The target is cytochrome c from Corallococcus.

Target sequence: MTSRWCLLSTLLLLCAPALAHAEDAAALWDKSCKNCHGPDGRAQTRMGQKESIPDMSRASWQKRESDAELRKVIANGSSHNPKMKAYKDRLTPEQMDALVGYIRTFKAKAKE

Starting minibinder sequence: VTAKEMDRFLAEVDYRNTDPDNLKMHLDLIKEMLEEMRNSDDPEARRAYEKNYREYEKRYRYYLRLKAAQ

Every structure and binding outcome described here is a computational prediction, not a measurement.

Is Asn22→Asp/Leu29→Phe in the binder predicted to improve binding to the target?

Result: No, it makes predicted binding much worse, and the starting sequence remains the working design. Both positions lie in helix 2, where Asn22 hydrogen-bonds to the backbone of target Ser32 and Leu29 rests against target Arg46, Met47 and Lys50. The variant cannot be placed reliably on the target. Aspartate lacks the amide's hydrogen-bond donor and phenylalanine may be too bulky, so either could be responsible.

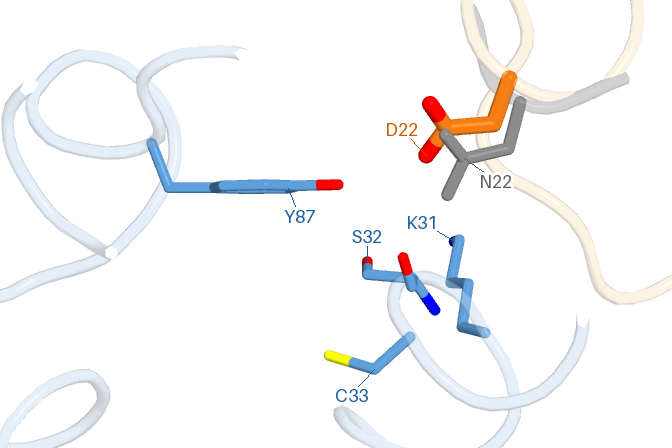
Asn22→Asp, laid onto the earlier pose near target Lys31, Ser32, Cys33 and Tyr87, with the old side chain gray, the new one orange and target residues blue. Dashes in these pictures mark polar contacts in a single prediction; some don't hold up in repeat predictions, and the text doesn't count them.

What is the predicted effect of Leu29→Tyr/Glu36→Asn on binding?

Result: Unfavourable; modelled binding suffers. In helix 2, Tyr29 still meets target Met47 and Lys50 but trades contact with Arg46 for a hydrogen bond to Glu51. Binder position 36 loses a glancing contact with target Arg46, while binder Phe9 picks up target Met47. The gains may not repay the cost of fitting a large ring or removing an acid near an arginine.

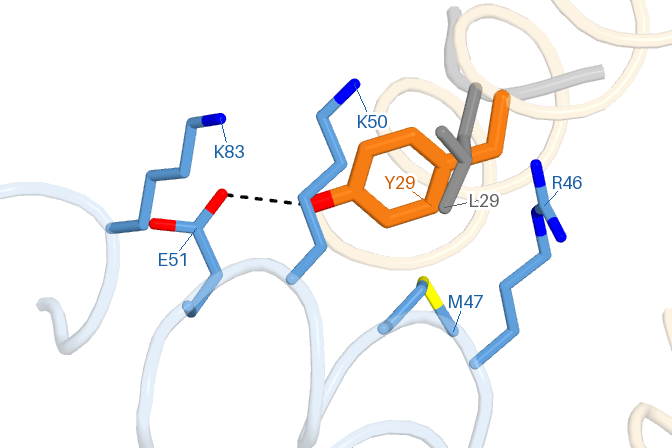
Leu29→Tyr among target Arg46, Met47, Lys50, Glu51 and Lys83.

Could Phe9→Leu/Met33→Leu weaken the modelled interaction?

Result: Yes, it is expected to weaken it greatly. Phe9 in helix 1 and Met33 in helix 2 both lie against target Arg46. Leu9 maintains contact, but Leu33 only grazes it. A flat ring and a long, flexible side chain may cradle arginine better than leucines do, although the two replacements cannot be judged separately.

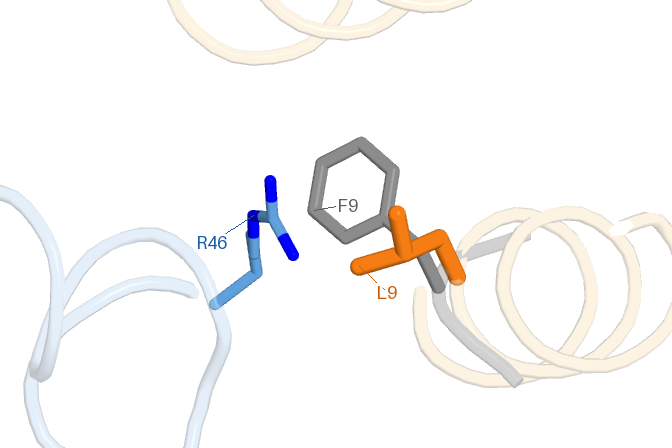
Phe9→Leu beside target Arg46.

Is the Phe9→Ile/Glu32→Gln variant predicted to bind better or worse than the working design?

Result: Worse; predicted binding drops steeply, and no dependable binding arrangement emerges. Isoleucine removes the ring that lies against target Arg46, and glutamine removes the charge with which Glu32, in helix 2, forms a salt bridge to target Lys50. Either loss could loosen the hold on this positively charged target helix.

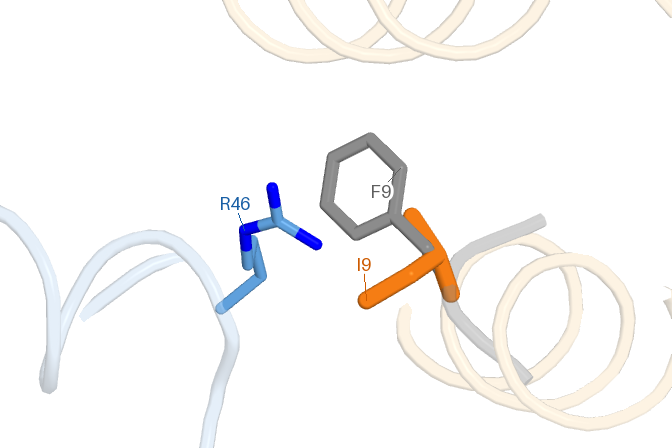
Phe9→Ile beside target Arg46.

Does Glu12→Asp/Asn17→Tyr improve computed binding?

Result: No, computed binding is far poorer, and the binder's placement becomes uncertain. In the working design, Glu12 reaches from helix 1 to touch target Thr45 and hydrogen-bond to the backbone of Arg46. Aspartate keeps the charge but may be too short for that bond. Tyrosine, meanwhile, adds bulk to a binder loop where Asn17 only brushes target Asp30 and Lys31.

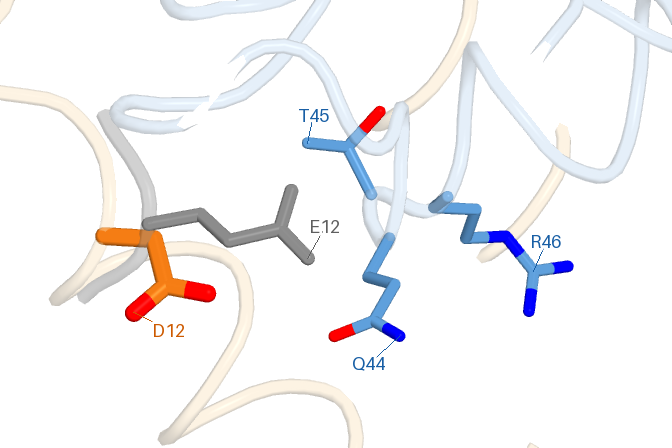
Glu12→Asp near target Gln44, Thr45 and Arg46.

How would you characterise the predicted effect of Pro20→Ala/Tyr53→Lys?

Result: Favourable; predicted binding improves, and this variant becomes the working design. Neither position 20 in helix 2 nor position 53 in helix 3 touches the target consistently, before or after, so contacts do not explain the gain. Alanine and lysine both suit helices, making an effect on the binder's own fold plausible.

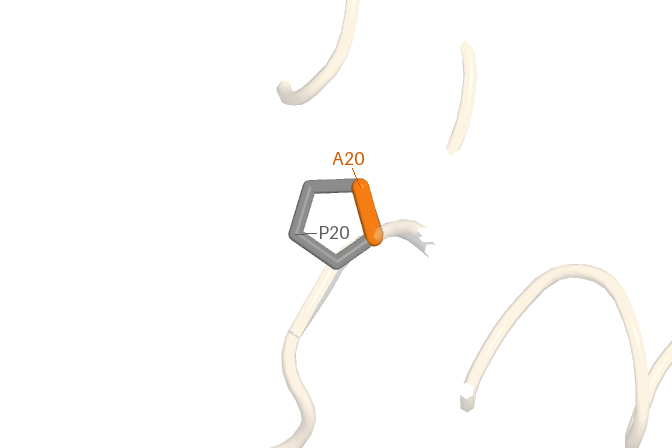
Pro20→Ala, with no target residue near enough to draw.

Might Asn17→Gly/Glu32→Val weaken the predicted interaction?

Result: Yes, severe weakening is predicted, with no well-defined complex. Valine cannot reproduce the salt bridge from Glu32 to target Lys50, and its branching near the backbone is a poor match for a helix. Glycine removes the side chain that skims target Asp30 and Lys31 and may make the binder's loop too flexible. Both could contribute.

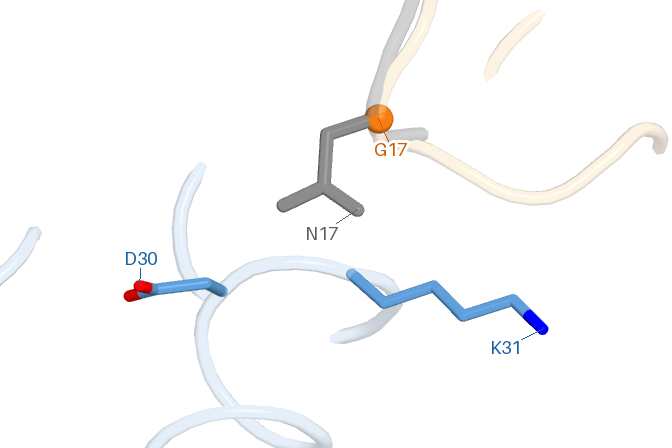
Asn17→Gly near target Asp30 and Lys31.

Should we expect Asp19→Ala/Asn22→Leu to bind better or worse than the working design?

Result: Worse; modelled binding falls sharply, and the variant's contacts cannot be assigned with confidence. Binder loop residue Asp19 lies against target Lys31, pairs backbone to backbone with it, and hydrogen-bonds to target Ser32. Binder Asn22 bonds to the backbone of that same serine. Alanine and leucine side chains form no hydrogen bonds, so the pair probably dismantles a polar anchor.

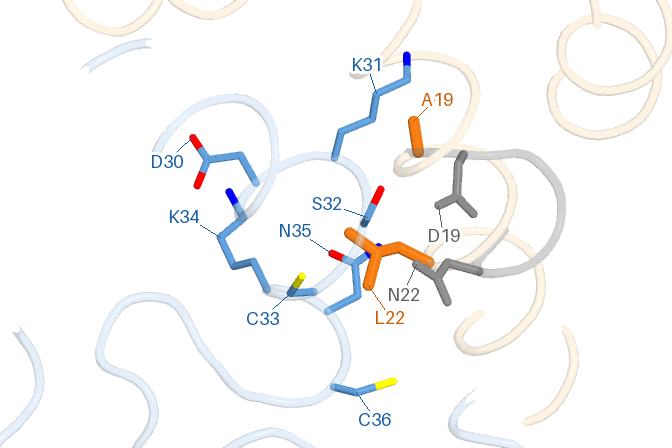
Asp19→Ala/Asn22→Leu, overlaid on the earlier pose beside target residues Asp30 through Cys36.

Does Ile30→Met/Lys31→Leu in the binder improve predicted binding?

Result: Yes, predicted binding improves, and both replacements join the working design. These helix 2 positions make no lasting target contact in either form, but the interface shifts elsewhere. Binder Asp14 gains a salt bridge to target Lys34. Target Asn35 gains hydrogen bonds from binder Asn22 and the backbone of Asp14, while losing contact with binder Val13. The benefit is presumably indirect, perhaps through how the binder's helices settle together.

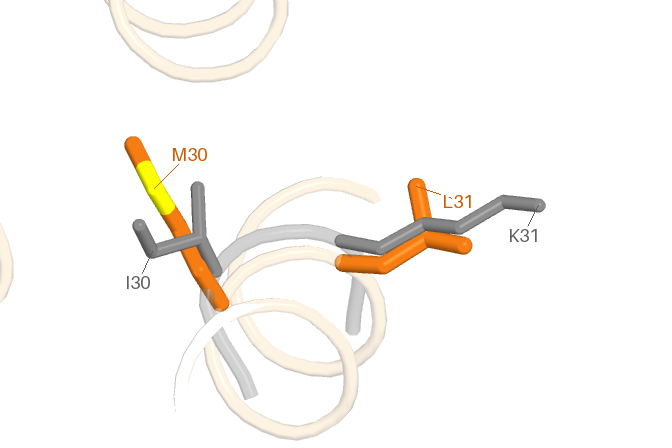
Ile30→Met/Lys31→Leu, with no target residue within drawing range.

What effect is Val1→Ser/Met25→Ala expected to have on binding?

Result: Strongly unfavourable; computed binding suffers badly. Met25 in helix 2 sits against target Met47 and Lys83, whereas alanine scarcely reaches the former and misses the latter. At the binder's N-terminus, Ser1 loses a faint contact with target Arg46. The recently gained bonds of binder Asp14 and Asn22 disappear, although Val13 returns to target Asn35 and binder Glu5 forms a salt bridge with target Arg46. A gap left at position 25 is a plausible cause, though not an isolated one.

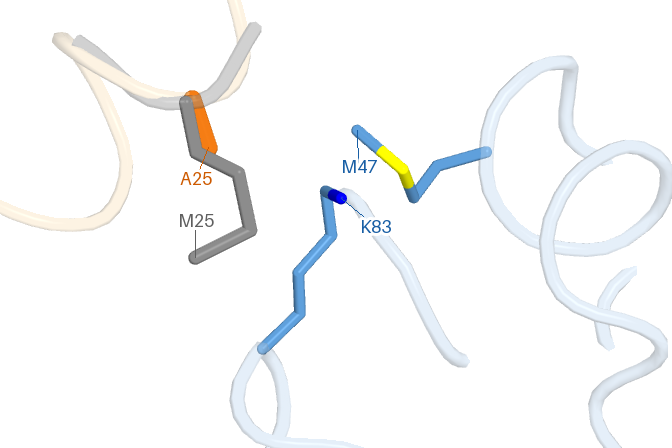
Met25→Ala beside target Met47 and Lys83.

Could Leu29→Lys/Glu32→Pro loosen the modelled hold on the target?

Result: Yes, the predicted loss is large, and no trustworthy pose remains. Lysine puts a positive charge where leucine nestles among target Arg46, Met47 and Lys50, which probably invites repulsion. Proline removes the salt bridge to target Lys50 and may also kink helix 2.

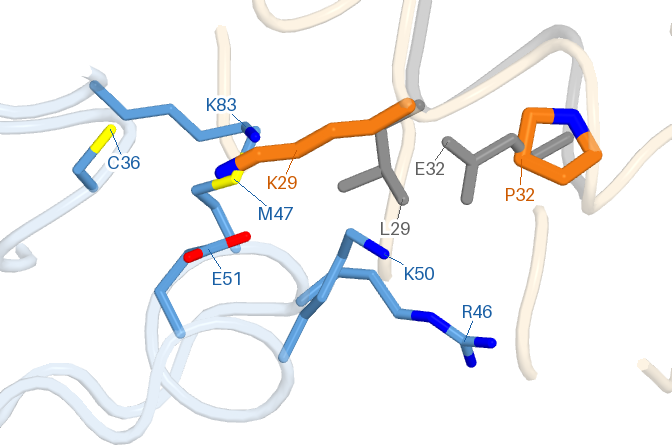
Leu29→Lys/Glu32→Pro, superimposed on the earlier pose near target Arg46, Met47, Lys50 and Glu51.

If you ordered the Glu12→Ser/Leu29→Trp variant, would you expect better or worse binding than from the working design?

Result: Much worse; predicted binding plunges, leaving the binder's position unresolved. Serine is probably too short to copy the bond from Glu12 to the backbone of target Arg46, and tryptophan may crowd the patch around target Met47. This fits the earlier variants with a shorter residue at 12 or a ring at 29, though each carries a second replacement.

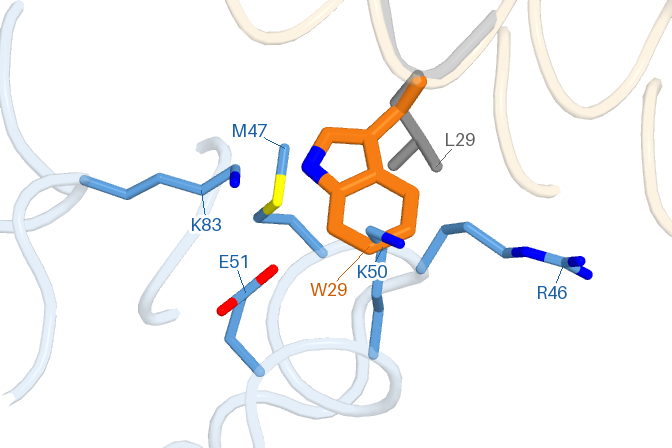
Leu29→Trp, laid onto the earlier pose among target Arg46, Met47, Lys50, Glu51 and Lys83.

Does Met25→Asp/His26→Asn improve modelled binding?

Result: Yes, modelled binding improves, and this helix 2 pair is carried forward. Asp25 gives up target Met47 but, unlike alanine, stays against Lys83 and adds a salt bridge to Lys85. Binder His26 touches target Asn35 and Met47 and bonds to the Asn35 backbone; its replacement simply hydrogen-bonds to Asn35. Binder Asp19 also gains a salt bridge to target Lys31 and closer contact with Ser32.

An acid plausibly suits the lysines facing position 25, but the credit belongs to the pair. As in the Ala25 variant, binder Val13 regains target Asn35, while binder Asp14 and Asn22 lose their bonds to target Lys34 or Asn35, so those bonds appear dispensable.

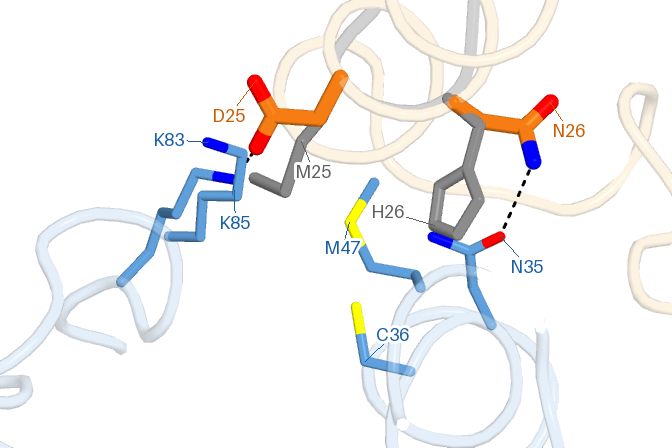
Met25→Asp/His26→Asn near target Asn35, Cys36, Met47, Lys83 and Lys85.

How does Asn26→Ile/Leu29→Val affect predicted binding?

Result: The effect is neutral; predicted binding is about the same, and the working design is unchanged. Ile26 leans on target Asn35 instead of hydrogen-bonding to it, and Val29 retains target Met47 and Lys50 but not Arg46. Binder Thr18 and Asp19 gain hydrogen bonds to target Asn35 and Tyr87 respectively, while binder Val13 loses its contact. These exchanges may roughly cancel.

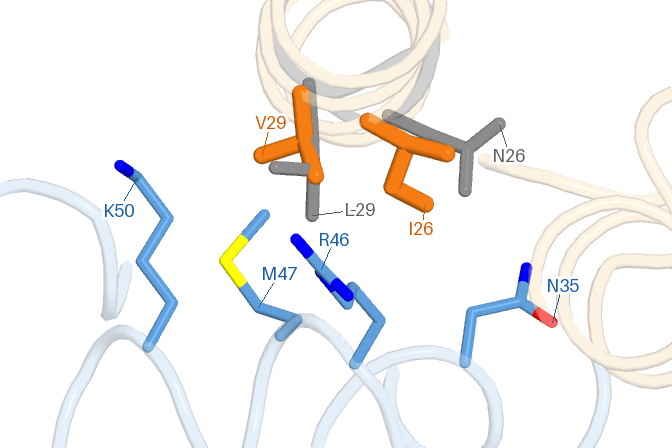
Asn26→Ile/Leu29→Val beside target Asn35, Arg46, Met47 and Lys50.

Could Glu5→Gln/Asn17→Gln weaken the computed interaction?

Result: Yes, it is predicted to weaken it. Binder Asn17 now rests against target Lys31, whereas the longer glutamine only skims Asp30 and Lys31. Position 5 in helix 1 keeps its marginal contact with target Arg46 but loses its negative charge. A poorer loop fit or weaker electrostatic attraction could account for the decline.

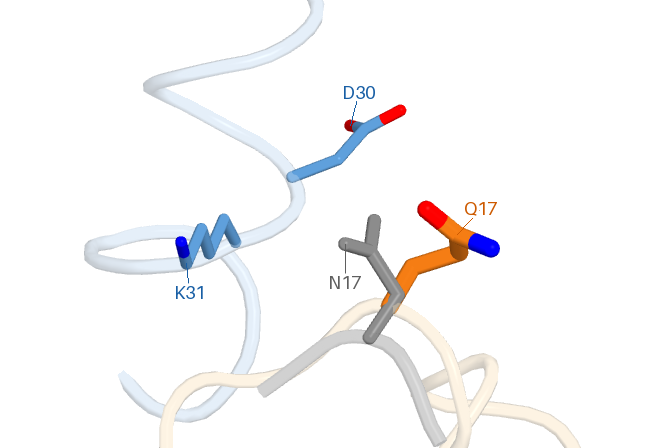
Asn17→Gln near target Asp30 and Lys31.

Compared with the working design, is Asp19→Gln/Glu32→Trp expected to bind better or worse?

Result: Far worse; predicted binding drops, and no credible pose is found. By now binder Asp19 forms salt bridges with target Lys31 and Arg90 and a hydrogen bond with Ser32, while binder Glu32 pairs with target Lys50. Both replacements are larger and uncharged, so they probably undo charge pairing at separate parts of the interface.

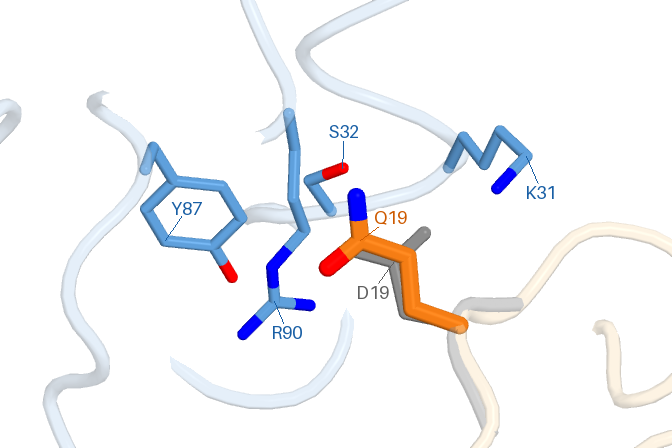
Asp19→Gln, overlaid on the earlier pose near target Lys31, Ser32, Tyr87 and Arg90.

The best design overall carries Pro20→Ala/Met25→Asp/His26→Asn/Ile30→Met/Lys31→Leu/Tyr53→Lys. It is predicted to bind far better than the starting sequence, and its interface is modelled with confidence.

Final sequence: VTAKEMDRFLAEVDYRNTDADNLKDNLDLMLEMLEEMRNSDDPEARRAYEKNKREYEKRYRYYLRLKAAQ

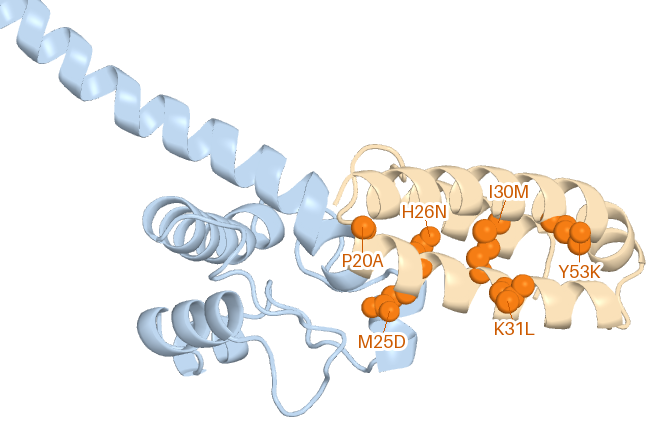
The whole final complex, with the target pale blue, the binder pale orange and side chains that differ from the start as orange spheres.

The predictions favour a binder that meets this lysine- and arginine-rich surface with well-placed acids. Binder Asp19 pairs with target Lys31 and Arg90, Asp21 with target Arg90, Asp25 with target Lys85, and Glu32 with target Lys50. Hydrogen bonds appear to need suitable reach and chemistry: a full-length glutamate at 12 for the backbone of target Arg46, and asparagine at 22 for target Ser32, Lys85 and Tyr87. Asparagine is also favoured at 17, while position 26 seems more tolerant.

Around target Arg46 and Met47, the predictions favour phenylalanine at 9, methionine at 33 and a modest aliphatic side chain, leucine or possibly valine, at 29. Positions away from the interface are worth varying too, since they can improve predicted binding indirectly.

Because replacements come in pairs, each preference is an inference. With that caution, the predictions argue against aromatic or positive residues at 29, shortening at 12, alanine at 25, proline within helix 2, and losing the acid at 19 or 32.